Antibody substitutions at an acidic helical surface of a TfoX domain protein

A glutamate on a helix near the target's N terminus offered a binder two kinds of chemistry: a charged tip for hydrogen bonds and salt bridges, and a hydrocarbon stem for packing. Around it lay other acidic residues, mixed with alanine, leucine and proline. The target was a TfoX N-terminal domain-containing protein from Actinomycetes, and the binder was an antibody Fv. All structures and binding effects here were predicted by computation, and none was measured.

Target sequence: MTPDDLFDAIADELASTGVTTGAMFGKRSLHAHGKAVACLKDHELAFRLGRDTPAHHDALQLPGAHLFDPSGKGRPFKDWVAVPDAHAAAWPELAETARDTA

Starting Fv: VH: QVQLVQSGAEVKKPGSSVKVSCKASGYSISMRKLSWVRQAPGQGLEWIGGIITFFGTRNYNAKFQGRVTITVDKSTTTAYMELSSLRSEDTAVYFCARGPYPFILYAMTVWGQGTTVTVSS VL: DIQMTQSPSSLSASVGDRVTITCKASQSAGTAVAWYQQKPGKAPKFLIYAASKLDSGVPDRFSGSGSGTDFTLTISSLQPEDFATYFCQQESNGIRTFGQGTKLEIK

This is the structural model for those sequences.
Amino acid sequence: MTPDDLFDAIADELASTGVTTGAMFGKRSLHAHGKAVACLKDHELAFRLGRDTPAHHDALQLPGAHLFDPSGKGRPFKDWVAVPDAHAAAWPELAETARDTA
Amino acid sequence: QVQLVQSGAEVKKPGSSVKVSCKASGYSISMRKLSWVRQAPGQGLEWIGGIITFFGTRNYNAKFQGRVTITVDKSTTTAYMELSSLRSEDTAVYFCARGPYPFILYAMTVWGQGTTVTVSS
Amino acid sequence: DIQMTQSPSSLSASVGDRVTITCKASQSAGTAVAWYQQKPGKAPKFLIYAASKLDSGVPDRFSGSGSGTDFTLTISSLQPEDFATYFCQQESNGIRTFGQGTKLEIK
């Protein structure tokens, strides 16, 4: 399953709960309560988890995960964790968590 | 709010089966591991098994392997645990509980109210 | 499967006491240990994840520590509402196991 395929499957599963798809920095994004909560960039899905939450802490422990830095200029979004597709099995749960955090 | 609401108490005879339901509200049921846990009178907690419907993943405690089936009906957001070949030792309160995928959070953060199953002749 | 051995099985203490409950894993669990509080007739309540991180709304008199095989739950100044049974729990290879529980009684 490609990153785009998994993004689509997640969006479809969450649609009944009010999650919609949109764009953020020209990339595909998930939105809850009028806010972006996930962003697909290259081979990573980034999630708005909120700093100082269990999910944020645990997501950062995944090998290759890091704070989301969409510009690449060393100014990461501290509430957002970018998770590589090597850990795509975690993406559905993280997306649901990000929705709930919004 | 995320809530798990379970079916009512059951009284069963040895050798029969019981099917307990757990209806979720406030989220998609398919993406997080939903577990079943039981507690016999005066005893500790015993994990029975769990399911992640999105991936089709099922894990069972070896003690219950072959007697337990966990299923999900996505259209009604309801999980089921069926335990067959009941014995008196299966008398317990059965809880459903939801937690994160195993490698992120190791906890069951939302619990149903419990379903009492009594197995007696 | 990793076995979780919890001690003591029961404990009596007074309001204001410091209480420590231990849990030993049969193999390394890293920090993948959670703690729960259960009051009579109620479902368990999640307290601690990652061995030491408190859930939102849990009083800071509760603390957890440990890694590998040895884990502790500490209540620094026991309150009357802390009367309950406490369980540790881990997960390995999709299988979850609990300690047998510690019943904490207030004198």
């Amino acid at each position: 399953m490609t990153p785009d395929d998994l993004f689509d499957a997640i969006a479809d599963e969450l649609a009944s709960t009010g999650v919609t798809t949109g764009a953020m920095f020209g990339k595909r994004s998930l939105h809850a309560h009028g806010k972006a909560v996930a962003c697909l960039k290259d081979h990573e899905l980034a999630f708005r988890l909120g700093r100082d939450t269990p999910a944020h802490h645990d997501a950062l422990q995944l090998p290759g995960a890091h704070l989301f830095d969409p510009s690449g200029k060393g100014r990461p979004f501290k509430d957002w964790v970018a998770v590589p597709d090597a850990h795509a099995a975690a993406w559905p749960e993280l997306a649901e968590t990000a929705r709930d955090t919004a | 709010q995320v809530q798990l609401v379970q079916s009512g108490a059951e009284v069963k005879k040895p050798g029969s089966s019981v099917k307990v339901s757990c209806k979720a509200s406030g989220y998609s049921i398919s993406m997080r591991k939903l577990s079943w846990v039981r507690q016999a009178p005066g005893q500790g907690l015993e994990w029975i098994g769990g399911i992640i419907t999105f991936f089709g993943t099922r894990n069972y405690n070896a003690k219950f392997q072959g007697r337990v089936t966990i299923t999900v009906d996505k259209s009604t957001t309801t999980a089921y645990m069926e335990l067959s070949s009941l014995r008196s030792e299966d008398t317990a309160v059965y809880f459903c509980a939801r937690g994160p995928y195993p490698f992120i959070l190791y906890a069951m953060t939302v619990w149903g109210q419990g379903t009492t199953v009594t197995v007696s002749s | 499967d990793i076995q979780m051995t919890q001690s003591p099985s029961s404990l009596s203490a007074s309001v204001g006491d410091r209480v420590t409950i231990t849990c030993k894993a049969s193999q390394s669990a890293g920090t993948a240990v959670a703690w729960y509080q259960q009051k009579p007739g109620k479902a368990p309540k999640f307290l601690i994840y990652a061995a030491s991180k408190l859930d939102s709304g849990v009083p800071d008199r509760f603390s957890g520590s440990g890694s590998g095989t040895d884990f502790t739950l500490t209540i620094s100044s026991l309150q009357p509402e802390d009367f309950a049974t406490y369980f540790c729990q881990q997960e390995s290879n999709g299988i979850r196991t609990f300690g047998q529980g510690t019943k904490l009684e207030i004198k």

The prefixes H: and L: mark the antibody's heavy and light chains, and residues without a prefix belong to the target. Numbering is sequential along each chain. Each variant was made from, and compared with, the best design up to that point, called the template.

In the starting model, the first two heavy-chain binding loops, CDR-H1 and CDR-H2, covered that glutamate, Glu13, and a nonpolar patch around Ile10 and Pro92. H:Arg32 formed a salt bridge with Glu96, CDR-H3 stretched from Glu93 to Asp58, and the light chain met Pro54 and His57.

1. L:Asp55Glu lengthened an acidic side chain in CDR-L2 that had no lasting contact with the target. Predicted binding was essentially unchanged, and the template was kept. The glutamate did not engage the target either, which probably explained why an extra methylene mattered so little.

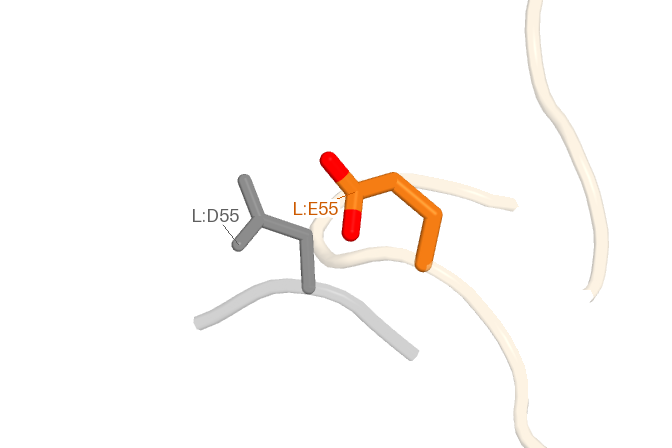
L:Asp55Glu, with the old side chain in gray and the new one in orange; target residues, blue in close-ups, were too distant to draw here. Only one of the repeated predictions is pictured each time, with dashes for its possible hydrogen bonds; a bond that most other predictions lack is treated as absent in the text.

2. H:Phe55Ile exchanged a CDR-H2 ring that rested on Ala89 and Pro92 for a branched aliphatic side chain. The variant ranked worse and could not be placed reliably on the target. Since both residues are hydrophobic, the result suggested that the reach or flat face of phenylalanine mattered on this patch.

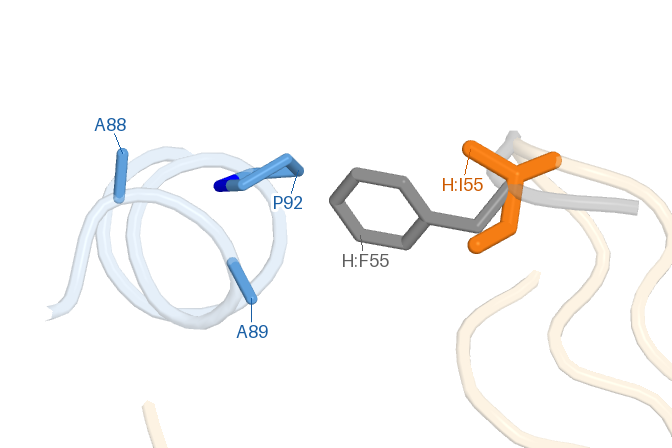
H:Phe55Ile laid onto the template's pose, beside Ala88, Ala89 and Pro92.

3. H:Tyr101Phe removed the hydroxyl from a CDR-H3 residue whose backbone was hydrogen-bonded to Glu93. The variant ranked about level with the template, which stayed in place. The phenylalanine lay against the target's Asp100 instead of making that bond, and the hydroxyl appeared dispensable.

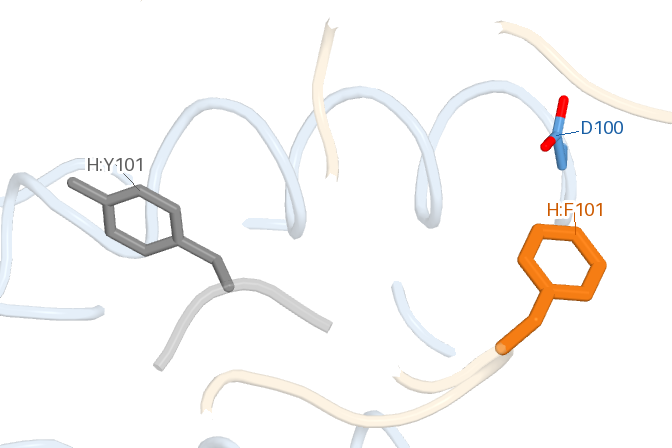
H:Tyr101Phe near the target's Asp100, with the old binder laid onto the new pose.

4. H:Pro100Arg + H:Tyr101Trp + H:Leu105Trp put larger side chains into CDR-H3. The proline had only grazed Glu93, the tyrosine's backbone had bonded to it, and the leucine had leaned on Pro54 and Asp58. Predicted binding was reduced. No dependable model of the complex emerged; the added bulk may have crowded the loop, but no single substitution could be blamed.

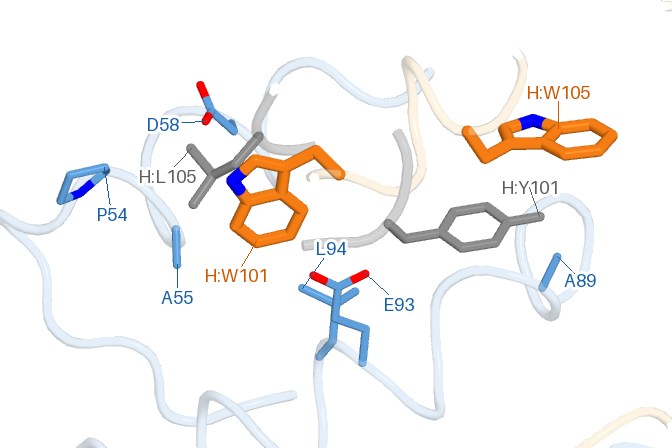
H:Tyr101Trp + H:Leu105Trp, with target residues including Pro54, Asp58 and Glu93.

5. H:Phe103Gln placed a polar amide where a CDR-H3 ring had touched Ala90. This variant was inferior by the score, and its position on the target was uncertain. Glutamine was probably a poorer cover for a nonpolar surface, since burying an amide is costly without hydrogen-bond partners.

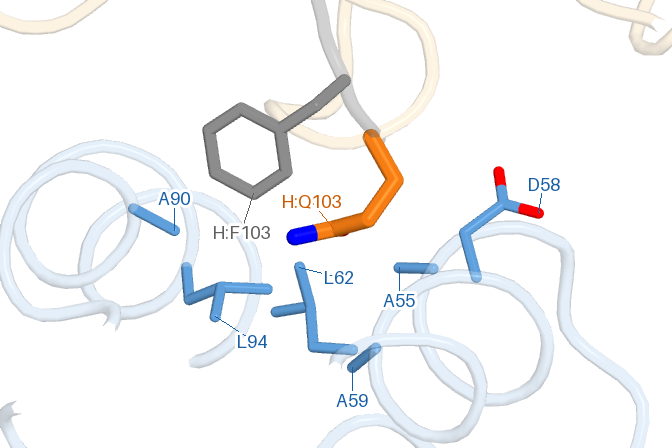
H:Phe103Gln among target residues including Asp58, Leu62, Ala90 and Leu94.

6. H:Ser30Tyr + H:Pro100Asn + H:Tyr101Ile altered the serine hydrogen-bonded to Glu13, the proline at the edge of Glu93, and the tyrosine whose backbone bonded to Glu93. The combination ranked far worse. Its binding geometry was unresolved, so contacts could not explain the drop or divide it among the substitutions.

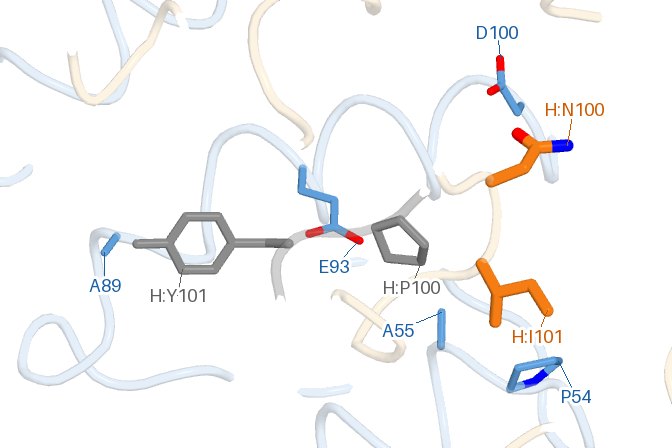
H:Pro100Asn + H:Tyr101Ile laid onto the template's pose, near Pro54, Ala55 and Glu93.

7. H:Met31Leu + H:Phe54Ile + L:Arg96Phe involved both chains. The methionine had nestled among Glu13, Leu14, Pro92 and Glu96; the phenylalanine had covered Leu6, Ala9, Ile10, Glu13 and Pro92; and the CDR-L3 arginine had no regular target partner. Predicted binding improved, and the variant became the template. H:Leu31 kept the methionine's neighbors, H:Ile54 settled on Ala9, Ile10 and Pro92, and L:Phe96 made no consistent target contact. Elsewhere, H:Ser30 added packing against Glu13, and L:Tyr49 traded its contact with Pro54 for a hydrogen bond to Asp58. Compact aliphatic side chains may have let the Fv seat more comfortably, although the individual contributions were never separated.

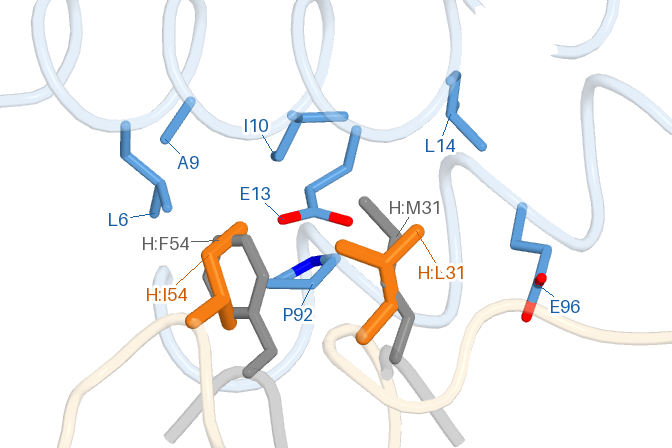
H:Met31Leu + H:Phe54Ile, with Leu6, Ala9, Ile10, Glu13, Leu14, Pro92 and Glu96.

8. H:Ser30Gln + H:Arg32Asn + H:Tyr101Phe changed the serine on Glu13, the tyrosine bonded through its backbone to Glu93, and an arginine that formed salt bridges with Glu93 and Glu96 and a hydrogen bond with Thr97. Together they were predicted to destabilize the complex greatly, and no trustworthy pose was obtained. Loss of a long, positive side chain between glutamates was a plausible cause, as H:Tyr101Phe had been neutral in the earlier template, but H:Ser30Gln could also have contributed.

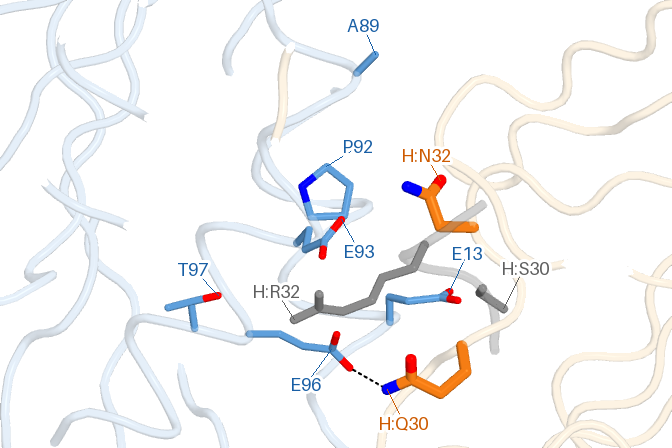
H:Ser30Gln + H:Arg32Asn, with target residues including Glu13, Glu93, Glu96 and Thr97.

9. H:Ser30Val replaced the serine that both hydrogen-bonded to Glu13 and packed against it. The variant was superior by the score and was carried forward as the template. Valine gave up the bond and kept the packing. A small nonpolar group probably suited the glutamate's stem, while a hydrogen bond that competes with water may have been worth little.

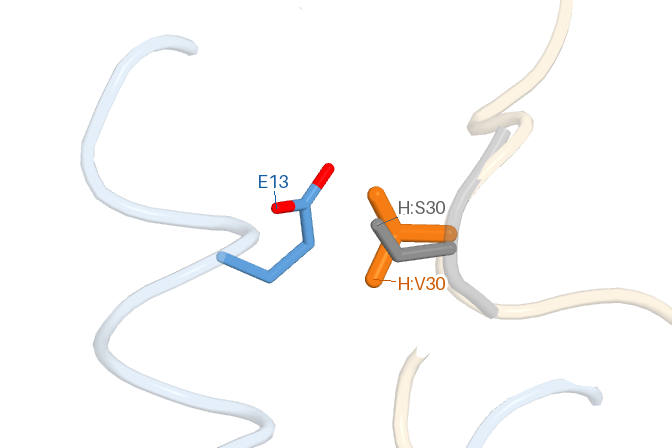
H:Ser30Val beside Glu13.

10. H:Ser28Asn enlarged a CDR-H1 serine that hydrogen-bonded to Glu13 and, through its own backbone, to Glu96. Predicted binding was sharply reduced. Asparagine retained the link to Glu96 but bonded to the backbone of Glu13, while H:Leu31 picked up contact with Glu96. Serine's short hydroxyl may have offered better geometry, though such modest contact changes did not account for the size of the loss.

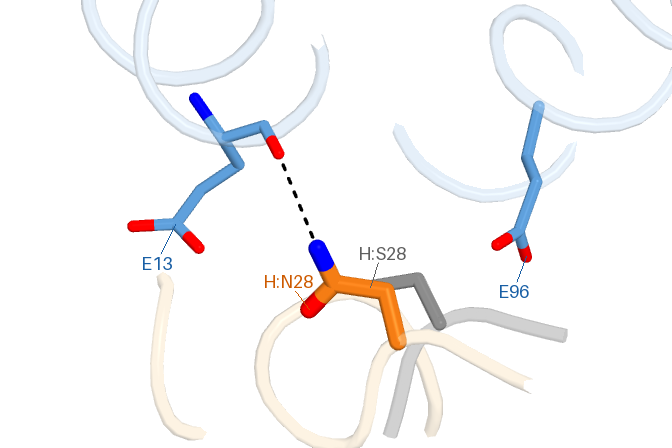
H:Ser28Asn with Glu13 and Glu96.

11. H:Arg32Ser + H:Tyr101Thr + L:Lys53Leu replaced the arginine engaging Glu93, Glu96 and Thr97, the tyrosine now lying on Ala55 and Glu93, and a lysine that brushed His57 and Gln61. The variant ranked worse. H:Ser32 hydrogen-bonded to Glu93, H:Thr101 packed against the same residue, and L:Leu53 found no stable partner. Some packing appeared elsewhere, but the Glu96 salt bridge, the Thr97 bond and the bond from L:Tyr49 to Asp58 disappeared. Removing positive charge near so acidic a surface was a likely part of the cost.

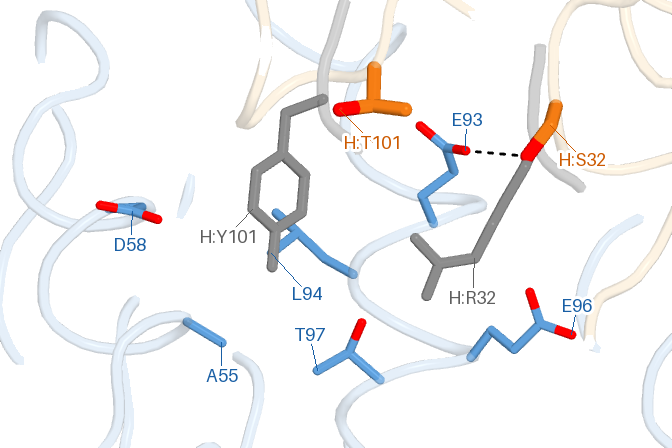
H:Arg32Ser + H:Tyr101Thr, with target residues including Ala55, Glu93, Glu96 and Thr97.

12. H:Pro102Lys introduced a positive charge at a CDR-H3 proline in marginal contact with Glu93. The substitution was predicted to destabilize the complex. Lysine made a backbone hydrogen bond to Glu93 but no salt bridge, so the loop may have lost proline's rigidity without gaining a useful charge pair.

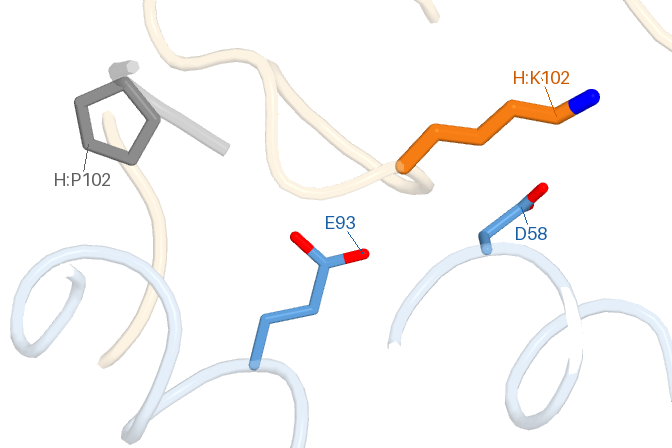
H:Pro102Lys near Asp58 and Glu93, with the old binder laid onto the new pose.

13. H:Leu31Val shortened the side chain lodged among Glu13, Leu14 and Pro92. By the score, the variant was far inferior. Valine touched Pro92 and Glu96 but no longer Glu13 or Leu14, and the Fv shifted, rearranging the CDR-H2 contacts and breaking the bonds from H:Ser28 to Glu13 and Glu96. The position apparently needed the reach of leucine or methionine to span the neighboring helices.

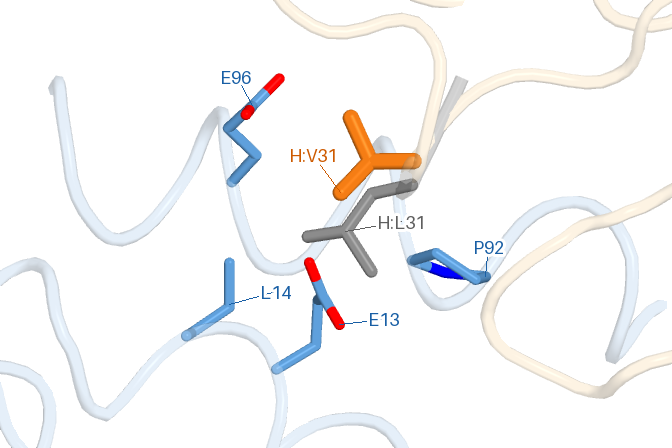
H:Leu31Val among Glu13, Leu14, Pro92 and Glu96.

14. H:Arg32His + H:Phe55Met + L:Tyr49Phe changed the arginine paired with Glu96, the ring on Leu6, Ala89 and Pro92, and the framework tyrosine bonded to Asp58. Predicted binding was reduced. Histidine hydrogen-bonded to Glu93 and Glu96 without a salt bridge, methionine exchanged Pro92 for Ala88, and L:Phe49, lacking a hydroxyl, merely skimmed Asp58. Among other shifts, H:Ser28 lost its bond to Glu96 and H:Leu31 left Leu14. Several small losses may have added up.

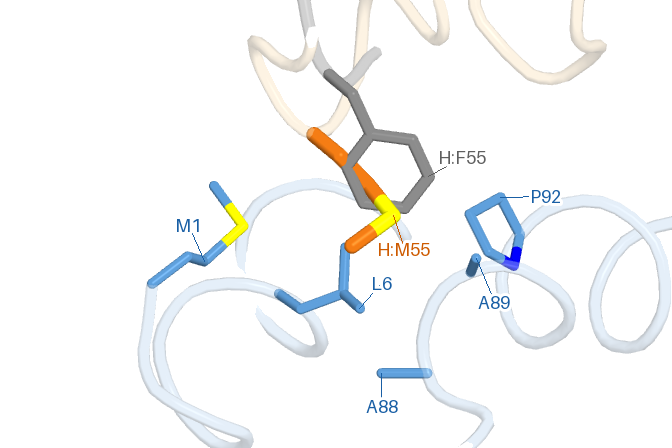
H:Phe55Met with Met1, Leu6, Ala88, Ala89 and Pro92.

15. H:Tyr101Leu put an aliphatic side chain in place of the tyrosine resting on Ala55 and Glu93. The variant ranked far worse, and modelling gave no settled arrangement for it. Given the earlier tolerance of phenylalanine, this suggested that the flat ring mattered more than either the hydroxyl or hydrophobicity alone.

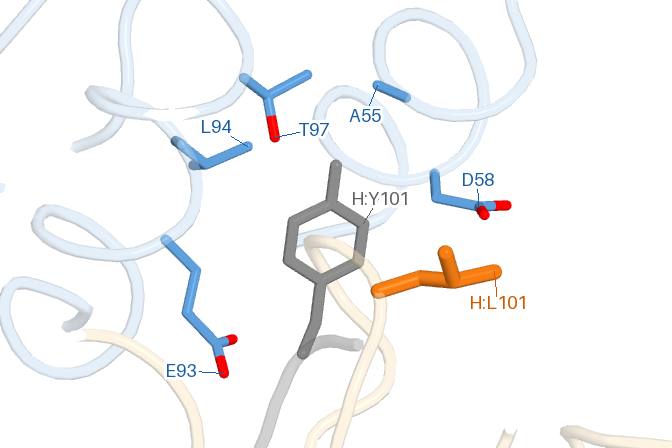
H:Tyr101Leu laid onto the template's pose, near Ala55, Asp58, Glu93, Leu94 and Thr97.

16. H:Val30Ala + H:Phe55Leu + H:Pro102Arg altered the valine on Glu13, the ring on Leu6, Ala89 and Pro92, and the proline bordering Glu93. A large reduction in predicted binding followed. Alanine still touched Glu13, leucine kept Leu6 and Ala89 but missed Pro92, and arginine reached Pro54 while its backbone bonded to Glu93. The loss of the ring and the proline echoed earlier single substitutions, so both may have contributed.

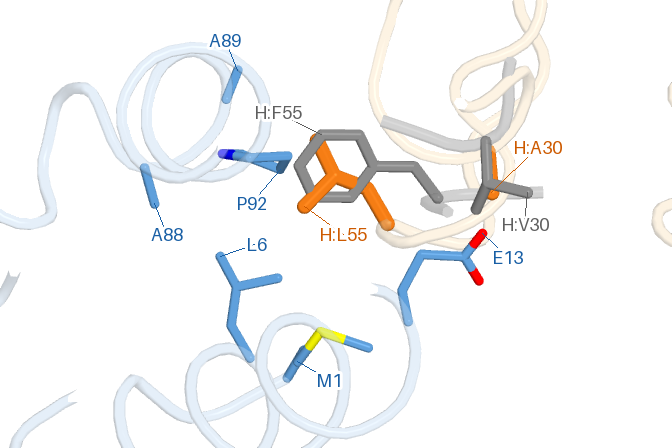
H:Val30Ala + H:Phe55Leu, with target residues including Leu6, Glu13, Ala89 and Pro92.

17. H:Pro100Tyr placed a phenolic side chain where proline had scarcely reached Glu93. The variant ranked far better and became the template. The tyrosine hydrogen-bonded to Asp58, while H:Tyr101 gained packing on Ala90 and H:Leu31 on Glu96. Its ring probably held a donor at a suitable distance from the aspartate. Arginine and asparagine had been tried here only alongside other substitutions, so their own effects remained unknown.

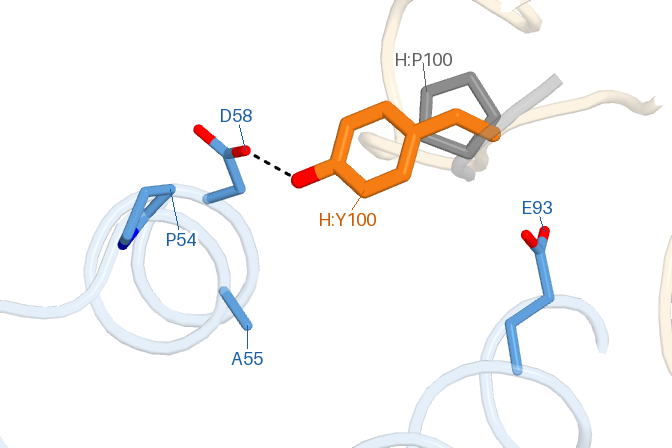
H:Pro100Tyr with Pro54, Ala55, Asp58 and Glu93.

18. H:Ser28Leu put a larger, nonpolar residue in place of the serine that touched and hydrogen-bonded to Glu13 and made a backbone bond to Glu96. It was predicted to destabilize the complex severely, and the template was retained. The pose was too uncertain to read, but together with the asparagine result, this pointed to a need for a small hydroxyl-bearing side chain.

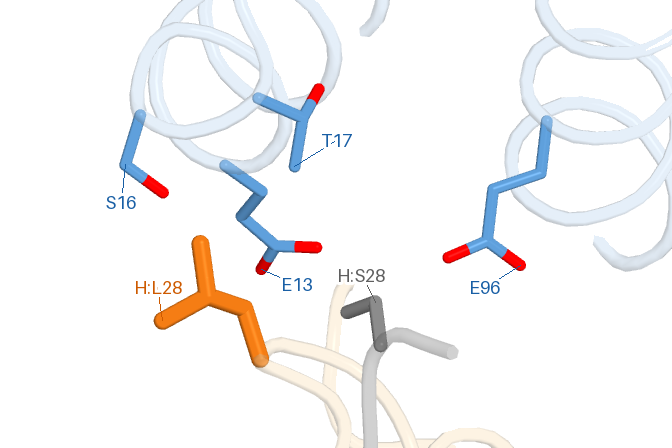
H:Ser28Leu with Glu13, Ser16, Thr17 and Glu96.

The best design overall was variant 17, which carried H:Ser30Val + H:Met31Leu + H:Phe54Ile + H:Pro100Tyr + L:Arg96Phe. It ranked far better than the starting Fv, and its interface was predicted with confidence.

Final Fv: VH: QVQLVQSGAEVKKPGSSVKVSCKASGYSIVLRKLSWVRQAPGQGLEWIGGIITIFGTRNYNAKFQGRVTITVDKSTTTAYMELSSLRSEDTAVYFCARGYYPFILYAMTVWGQGTTVTVSS VL: DIQMTQSPSSLSASVGDRVTITCKASQSAGTAVAWYQQKPGKAPKFLIYAASKLDSGVPDRFSGSGSGTDFTLTISSLQPEDFATYFCQQESNGIFTFGQGTKLEIK

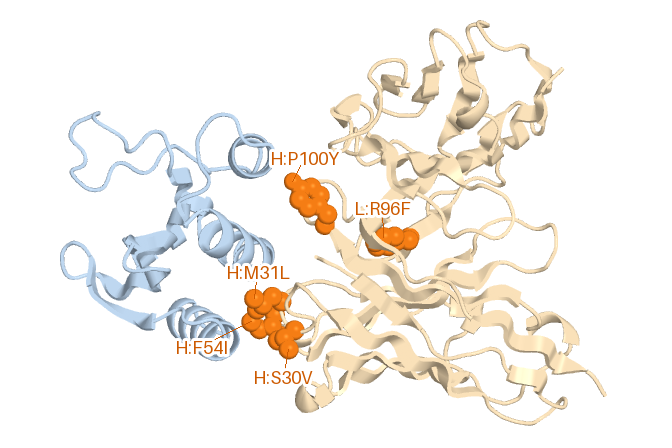
The whole final complex, with the target in pale blue, the binder in pale orange, and side chains that differ from the start as orange spheres.

On the nonpolar patch, the predictions favored hydrophobic side chains of particular shapes. H:Leu31 spanned from Glu13 and Leu14 to Pro92 and Glu96, H:Ile54 covered Leu6, Ala9, Ile10 and Pro92, and the ring of H:Phe55 lay over Leu6, Ala89 and Pro92. Glu13 was best served by a division of labor, with a hydrogen bond from the small H:Ser28 and nonpolar packing from H:Val30.

At the other acidic residues, the predictions favored well-placed donors and charges: H:Arg32 between Glu93 and Glu96, and H:Tyr100 on Asp58, joined in the final model by L:Tyr49 and a salt bridge from L:Lys53. They also favored keeping the aromatic rings of H:Tyr101 and H:Phe103, with H:Pro102 between them. The changes to avoid, by these predictions, were enlarging H:Ser28, shortening H:Leu31, exchanging the rings of H:Phe55, H:Tyr101 or H:Phe103 for nonaromatic side chains, and giving up H:Pro102 for an unpaired positive charge. Every variant lacking H:Arg32 also ranked worse, although that residue was never replaced alone.